# Tuning a minibinder against a tetratricopeptide repeat protein

The target, a tetratricopeptide repeat protein: MSTMIDNLRAQCGGPRDGALLRFSLGNALSGEGRHAEAVEELRRAVQFDPGYSAAWKLLGKTLVALEDNDAAADAYHHGITAARARGDKQAEKEMTVFLRRLGR

The starting binder, 82 residues long: SEEERRKAEELADALVAIFKKYLPRIWESIPKADQKFALKLYEQIEPTKDLEEARELGEKAKRFFEKFDPEGAREVEEALNA

Computed backbone of the complex, before any changes:
């Protein structure tokens, strides 16, 4: 995990930077419990590609782990919009459930 | 050699582009173990590597996409044969 994180960080800002790189880095950081760092990278992922519904979903889950439920709800709303645009009804339903759990 | 390093970089760039194009659209539909495999493979491709390593990673990518996105598999095969 930390070797994977180091390798991914080395590519940030370079020619291979992008939504998938930032999502991969955010996923690895979240898996290590480094939630604040993961949020920063996942926000970069959705800046690169606002249609990246999986990145919005993970961002929301990571913000819940940080107990920032307002930001998490915002991320899930964006993820629902992205999933809807792709016709991904399962992802849309899943994030709708997550929003209900937050009382949103 | 310089030529082999250039070919390795070109193959790695092509493989990265294929993952960027196809992985998001299949992500929610594949098992979590395969999600982990795909990200690990992508992470191994990201650094510039020698040509033989790049080809080995490309073969793994082809087998992955054959299971989950045949269009992606075809593009990987094209990249391996370029």
């Amino acid at each position: 995990m930390s070797t994977m994180i180091d390798n991914l960080r080395a590519q940030c800002g370079g020619p291979r930077d992008g939504a998938l790189l930032r999502f991969s880095l955010g996923n690895a950081l979240s898996g290590e419990g480094r939630h604040a760092e993961a949020v920063e990278e996942l926000r970069r992922a959705v800046q690169f590609d606002p249609g990246y519904s999986a990145a919005w979903k993970l961002l929301g889950k990571t913000l819940v782990a940080l107990e920032d439920n307002d930001a998490a709800a915002d991320a899930y709303h964006h993820g629902i919009t992205a999933a809807r645009a792709r016709g991904d009804k399962q992802a849309e339903k899943e994030m709708t459930v997550f929003l209900r759990r937050l009382g949103r | 050699s310089e030529e082999e390093r250039r070919k390795a970089e070109e193959l790695a760039d092509a493989l990265v582009a294929i993952f960027k194009k196809y992985l998001p659209r299949i992500w929610e539909s594949i098992p979590k173990a395969d999600q982990k495999f795909a990200l690990k493979l992508y992470e191994q491709i990201e650094p510039t590597k020698d040509l033989e390593e790049a080809r080995e990673l490309g073969e793994k990518a082809k087998r992955f996409f054959e299971k989950f996105d045949p269009e992606g598999a075809r593009e990987v095969e094209e990249a391996l044969n370029a």

The site was mostly helical. The binder's first helix lay against the target's Leu20, Phe23, Tyr52 and Ala54, while its second faced the target's Met4, Leu8, Leu21, Ser24 and Asn27. Both reached Arg16, on a target loop.

All structures and binding changes described here were computed, not measured.

## 1. Position 42

Phenylalanine in place of Tyr42 gave a large predicted gain and was carried forward. The ring, on the second helix, still rested against the target's Leu20, Leu21 and Ser24, but gave up a hydrogen bond to the backbone of Leu21. Other contacts appeared, including binder Leu23 against target Leu20. A less polar ring may have settled better among the leucines in this version of the binder.

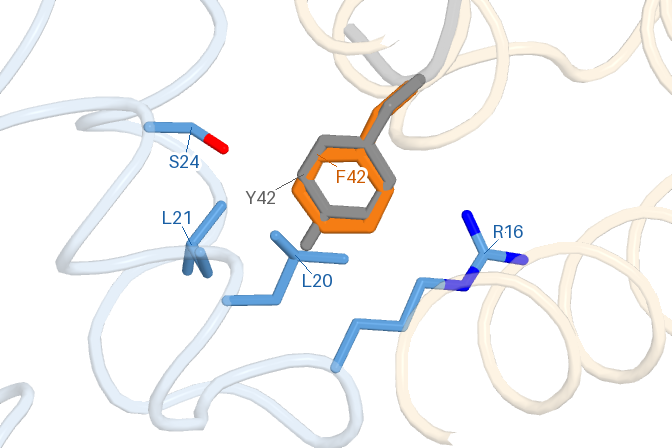
Phenylalanine (orange) in place of Tyr42 (gray), with target Arg16, Leu20, Leu21 and Ser24 in blue. The close-ups each come from a single predicted structure, whose polar contacts are dashed; the text follows the consensus of the predictions, so the two can differ.

## 2. Position 24

Isoleucine in place of Pro24 was predicted to destabilize the complex greatly. This first-helix proline had touched target Tyr52 and made a backbone hydrogen bond with target Arg86. The variant could not be placed reliably, so its contacts are unknown. Proline often bends a helix, and that shape may have mattered.

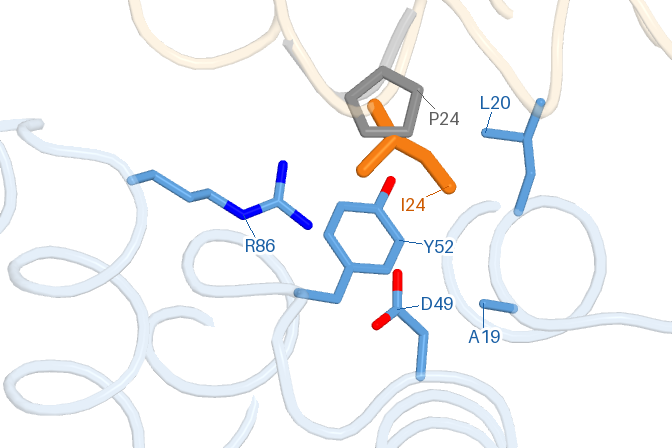
Isoleucine in place of Pro24, with target Tyr52 and Arg86.

## 3. Positions 43 and 46

Aspartate in place of both Glu43 and Glu46 brought a large predicted loss. On the second helix, position 43 kept target Met4 but lost Asn7 and Leu8, while position 46 left target Gln11 and Leu21 and only grazed Arg16. Aspartate has the same charge but one carbon fewer, so reach was probably the problem.

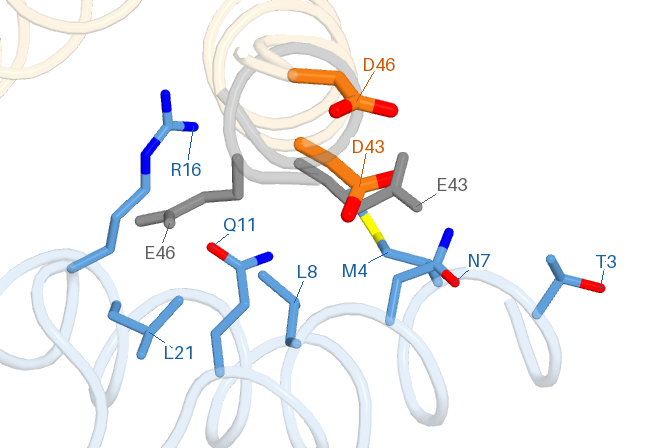
Aspartates in place of Glu43 and Glu46, with target Met4, Asn7 and Arg16.

## 4. Positions 12 and 46

Tyrosine in place of Ala12, with aspartate in place of Glu46, also produced a large predicted loss. Neither new residue held a lasting target contact. Since the first-helix alanine had hardly reached target Arg16, the shortened position 46 is the likelier cause, though it was never tested alone.

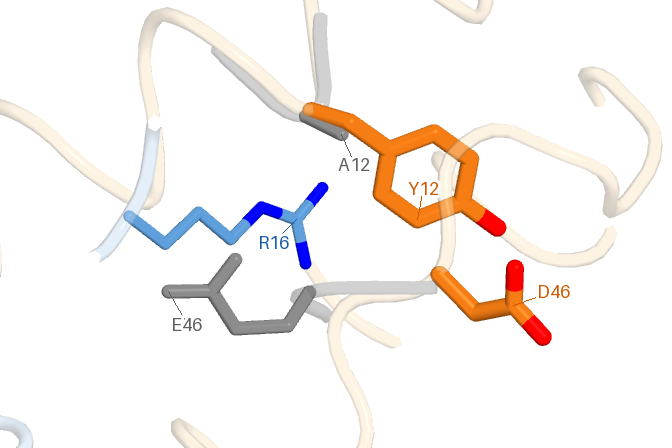
Tyrosine in place of Ala12 and aspartate in place of Glu46, with target Arg16 and the old binder overlaid on the new pose.

## 5. Positions 20 and 43

Serine in place of Lys20 and alanine in place of Glu43 were together predicted to stabilize the complex, and both joined the best design so far. The serine, on the first helix, drew back from target Leu20. The alanine kept target Met4 and Leu8 but lost the hydrogen bond to Asn7. Removing charges beside nonpolar residues may have helped, although neither mutation can be credited separately.

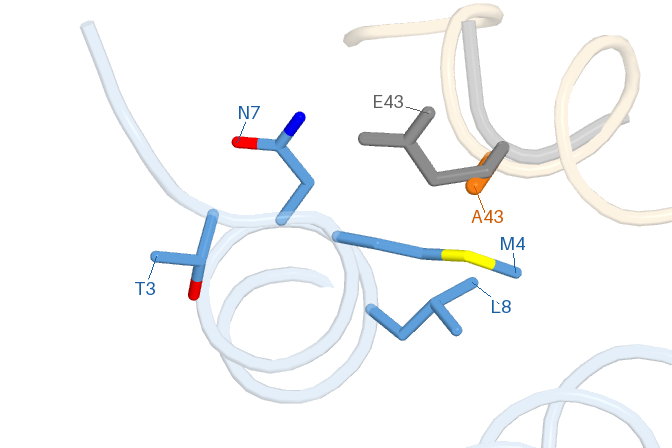
Alanine in place of Glu43, with target Met4, Asn7 and Leu8.

## 6. Position 27

With valine in place of Trp27, the predicted loss was large. The tryptophan had stretched from the first helix to the target's Phe23 and Ala54, whereas valine merely brushed Ala54. New contacts from binder Glu28 and Leu39 apparently could not replace the broad aromatic surface.

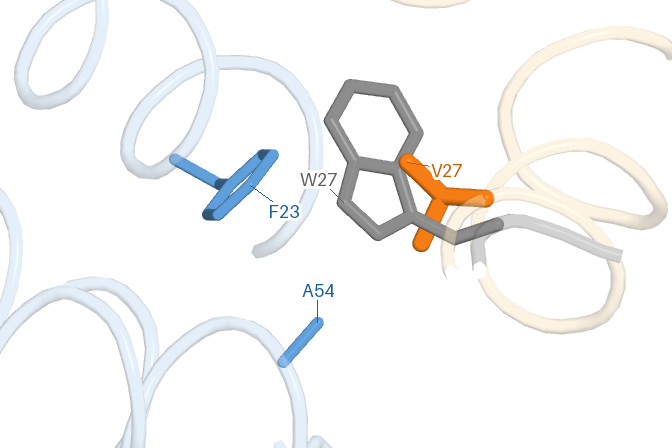
Valine in place of Trp27, with target Phe23 and Ala54.

## 7. Position 39

Methionine in place of Leu39 was predicted to destabilize the complex severely. This second-helix position stayed against target Ser24 but traded target Asn27 for Met4. Both side chains are hydrophobic, which suggests that leucine's compact, branched shape mattered.

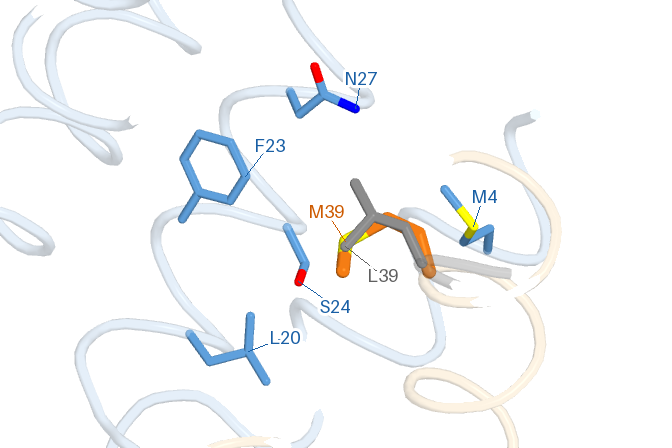
Methionine in place of Leu39, with target Met4, Ser24 and Asn27.

## 8. Position 39

Asparagine in place of Leu39 led to a predicted loss. It too exchanged target Asn27 for Met4, and it added a hydrogen bond to target Ser24. A polar group must shed water to enter an interface, and one bond may not have repaid both that cost and the altered packing.

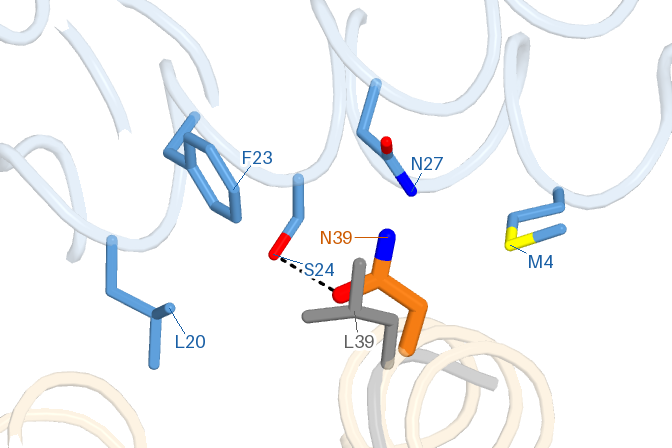
Asparagine in place of Leu39, with target Met4, Ser24 and Asn27.

## 9. Position 28

Serine in place of Glu28 yielded a predicted gain and was kept. The first-helix glutamate had formed a salt bridge with target Lys57, but also sat near target Glu94. Serine instead hydrogen-bonded to target Asp88, and binder Leu39 picked up target Phe23. Relief from like-charge repulsion, along with these contacts, plausibly outweighed the lost bridge.

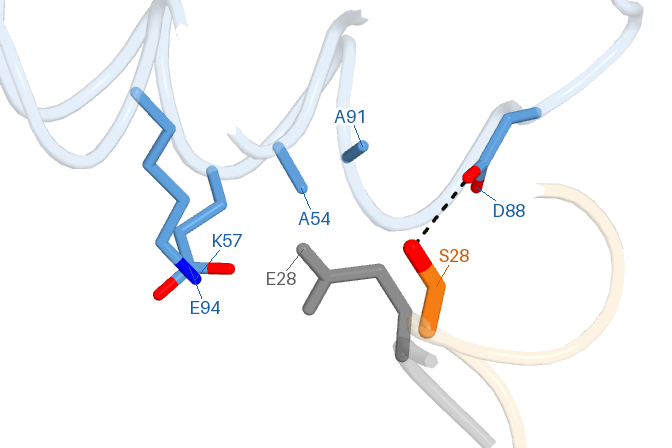
Serine in place of Glu28, with target Lys57, Asp88 and Glu94.

## 10. Position 42

Tyrosine in place of Phe42 left predicted binding about the same, so phenylalanine stayed. The hydrogen bond to the backbone of target Leu21 returned, and binder Leu23 lost target Leu20. These contacts do not explain why the exchange mattered so much in step 1; its effect may depend on the surrounding sequence.

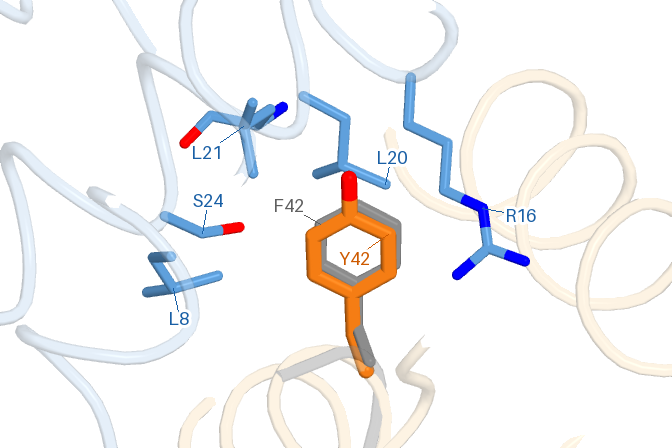
Tyrosine in place of Phe42, with target Leu8, Leu20, Leu21 and Ser24.

## 11. Position 19

Tryptophan in place of Phe19 was predicted to destabilize the complex. Either ring only skimmed target Leu20 from the first helix, so the contacts offer no explanation.

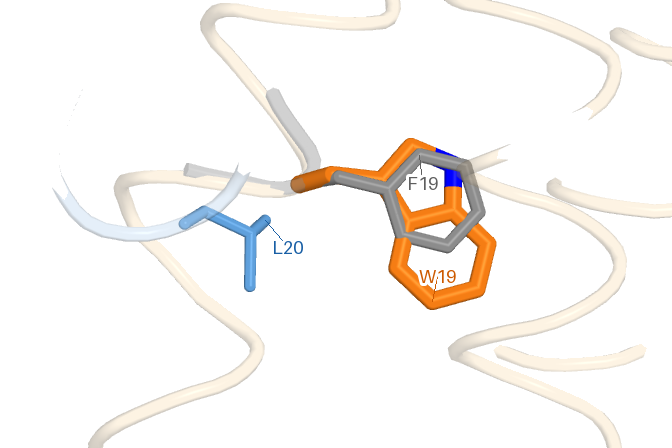
Tryptophan in place of Phe19, with target Leu20.

## 12. Position 46

Leucine in place of Glu46 delivered a predicted gain and entered the best design so far. By this step, the glutamate lay against target Asn7 alone. Leucine reached the target's Leu8, Gln11, Arg16 and Leu21, with a backbone hydrogen bond to Arg16. A nonpolar side chain probably suited the two leucines and the carbon stems of the glutamine and arginine.

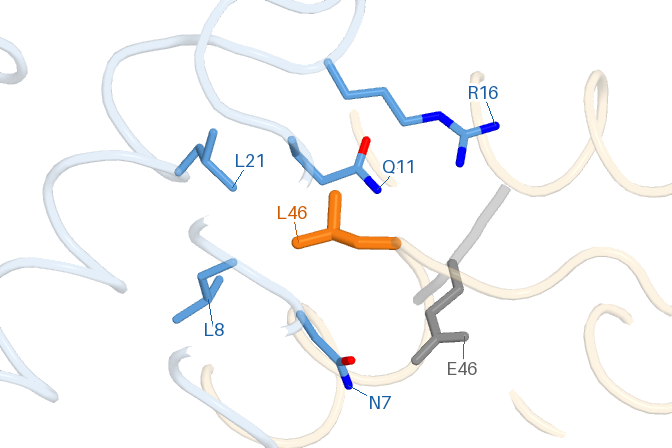
Leucine in place of Glu46, with target Leu8, Gln11, Arg16 and Leu21.

## 13. Position 12

Glutamate in place of Ala12 made no appreciable predicted difference and was not kept. It formed a salt bridge with target Arg16, while binder Leu46 lost target Leu21. The two effects may have cancelled, or the bridge may have been worth little.

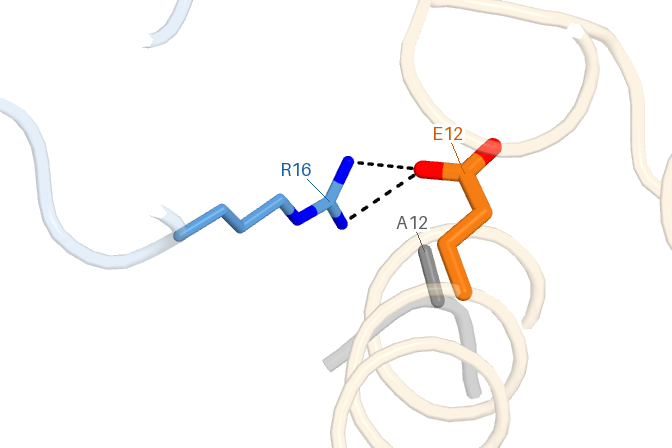
Glutamate in place of Ala12, with target Arg16.

## 14. Positions 12 and 39

Pairing glutamate in place of Ala12 with tyrosine in place of Leu39 caused a large predicted loss. The bridge to target Arg16 formed again, but binder Glu9 lost its backbone hydrogen bond there, and position 39 swapped target Phe23 for Met4. Because the glutamate alone had been neutral, the bulky tyrosine was probably responsible.

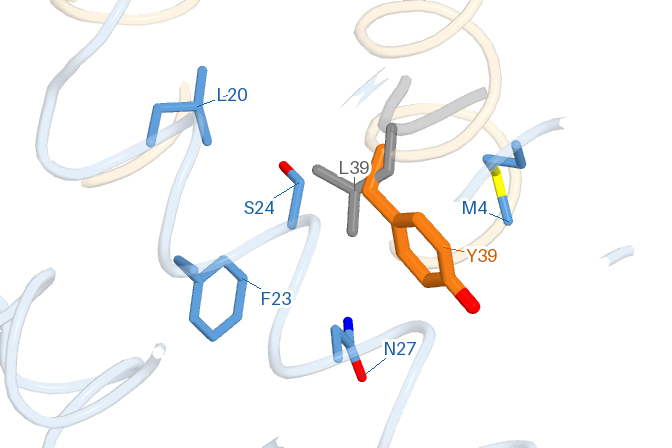
Tyrosine in place of Leu39, with target Met4, Phe23 and Asn27.

## 15. Position 43

Threonine in place of Ala43 was predicted to be roughly neutral, and alanine remained. Both touched the target's Met4 and Leu8, suggesting room for a slightly larger residue, although binder Pro47 slipped off target Asn7.

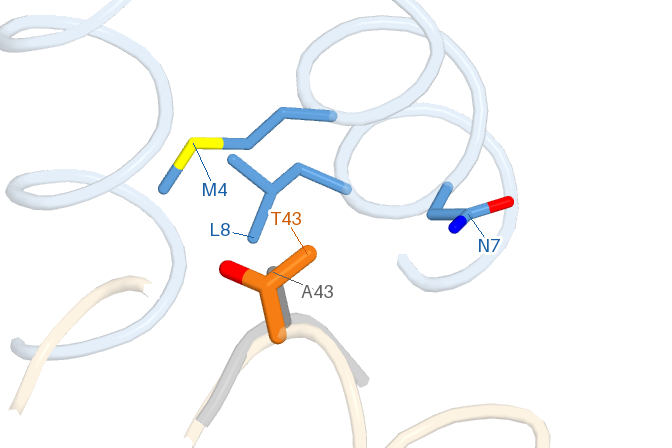
Threonine in place of Ala43, with target Met4, Asn7 and Leu8.

## 16. Position 47

Alanine in place of Pro47 gave neither a predicted gain nor a loss, and was set aside. This loop position still met target Asn7. The binder's Glu9, Ala43 and Leu46 each lost a contact, at no evident cost.

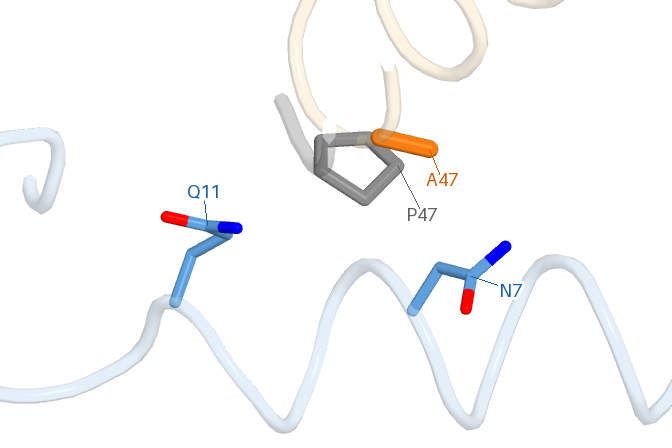
Alanine in place of Pro47, with target Asn7 and Gln11.

## 17. Positions 28 and 39

Asparagine in place of Ser28, combined with phenylalanine in place of Leu39, was predicted to destabilize the complex. Asparagine preserved the hydrogen bond to target Asp88. Phenylalanine kept target Phe23 and Asn27 and added Met4 and Ser24, while binder Pro47 lost target Asn7. A poorly fitting ring would agree with the earlier steps at position 39, but neither mutation was isolated.

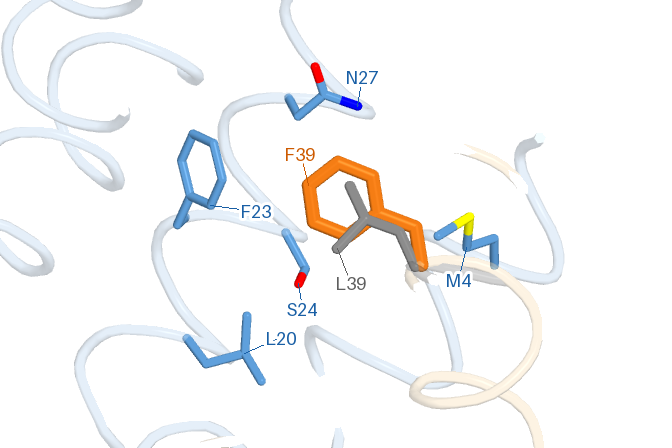
Phenylalanine in place of Leu39, with target Met4, Phe23, Ser24 and Asn27.

## 18. Position 36

With glutamate in place of Lys36, predicted stability was essentially unchanged, and lysine was retained. Neither residue engaged the target consistently from this second-helix position, which likely explains why reversing the charge mattered so little.

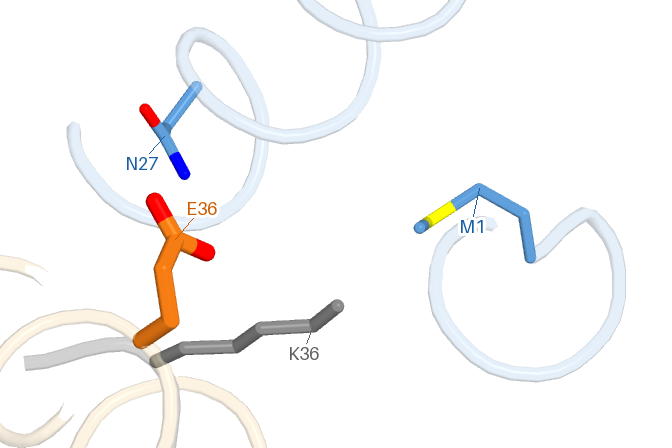
Glutamate in place of Lys36, with target Met1 and Asn27.

## What the predictions favor

The best design overall: SEEERRKAEELADALVAIFSKYLPRIWSSIPKADQKFALKLFAQILPTKDLEEARELGEKAKRFFEKFDPEGAREVEEALNA

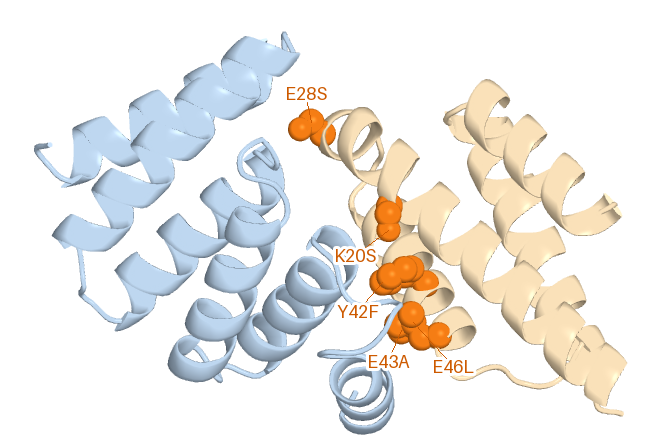
The final complex, with the target pale blue, the binder pale orange and side chains that differ from the start as orange spheres.

This design carried Ser20, Ser28, Phe42, Ala43 and Leu46, and showed a large predicted gain over the start, with a confidently modelled interface.

On the binder's first helix, the predictions favor proline at 24 against target Tyr52, a broad tryptophan at 27 over target Phe23 and Ala54, and a small, uncharged hydrogen-bonding residue at 28 beside target Asp88. Binder Asp13 supplied a salt bridge to target Arg16, though it was never varied.

On the second helix, they favor a largely nonpolar face: leucine at 39, an aromatic ring at 42 (phenylalanine matched or beat tyrosine), a small residue at 43 and leucine at 46.

They argue against replacing Pro24 or Leu39, shrinking Trp27, enlarging Phe19 and, probably, putting aspartate at 46. Added salt bridges or hydrogen bonds did not reliably bring a predicted gain, so a close fit to the target's nonpolar surface appears to come first.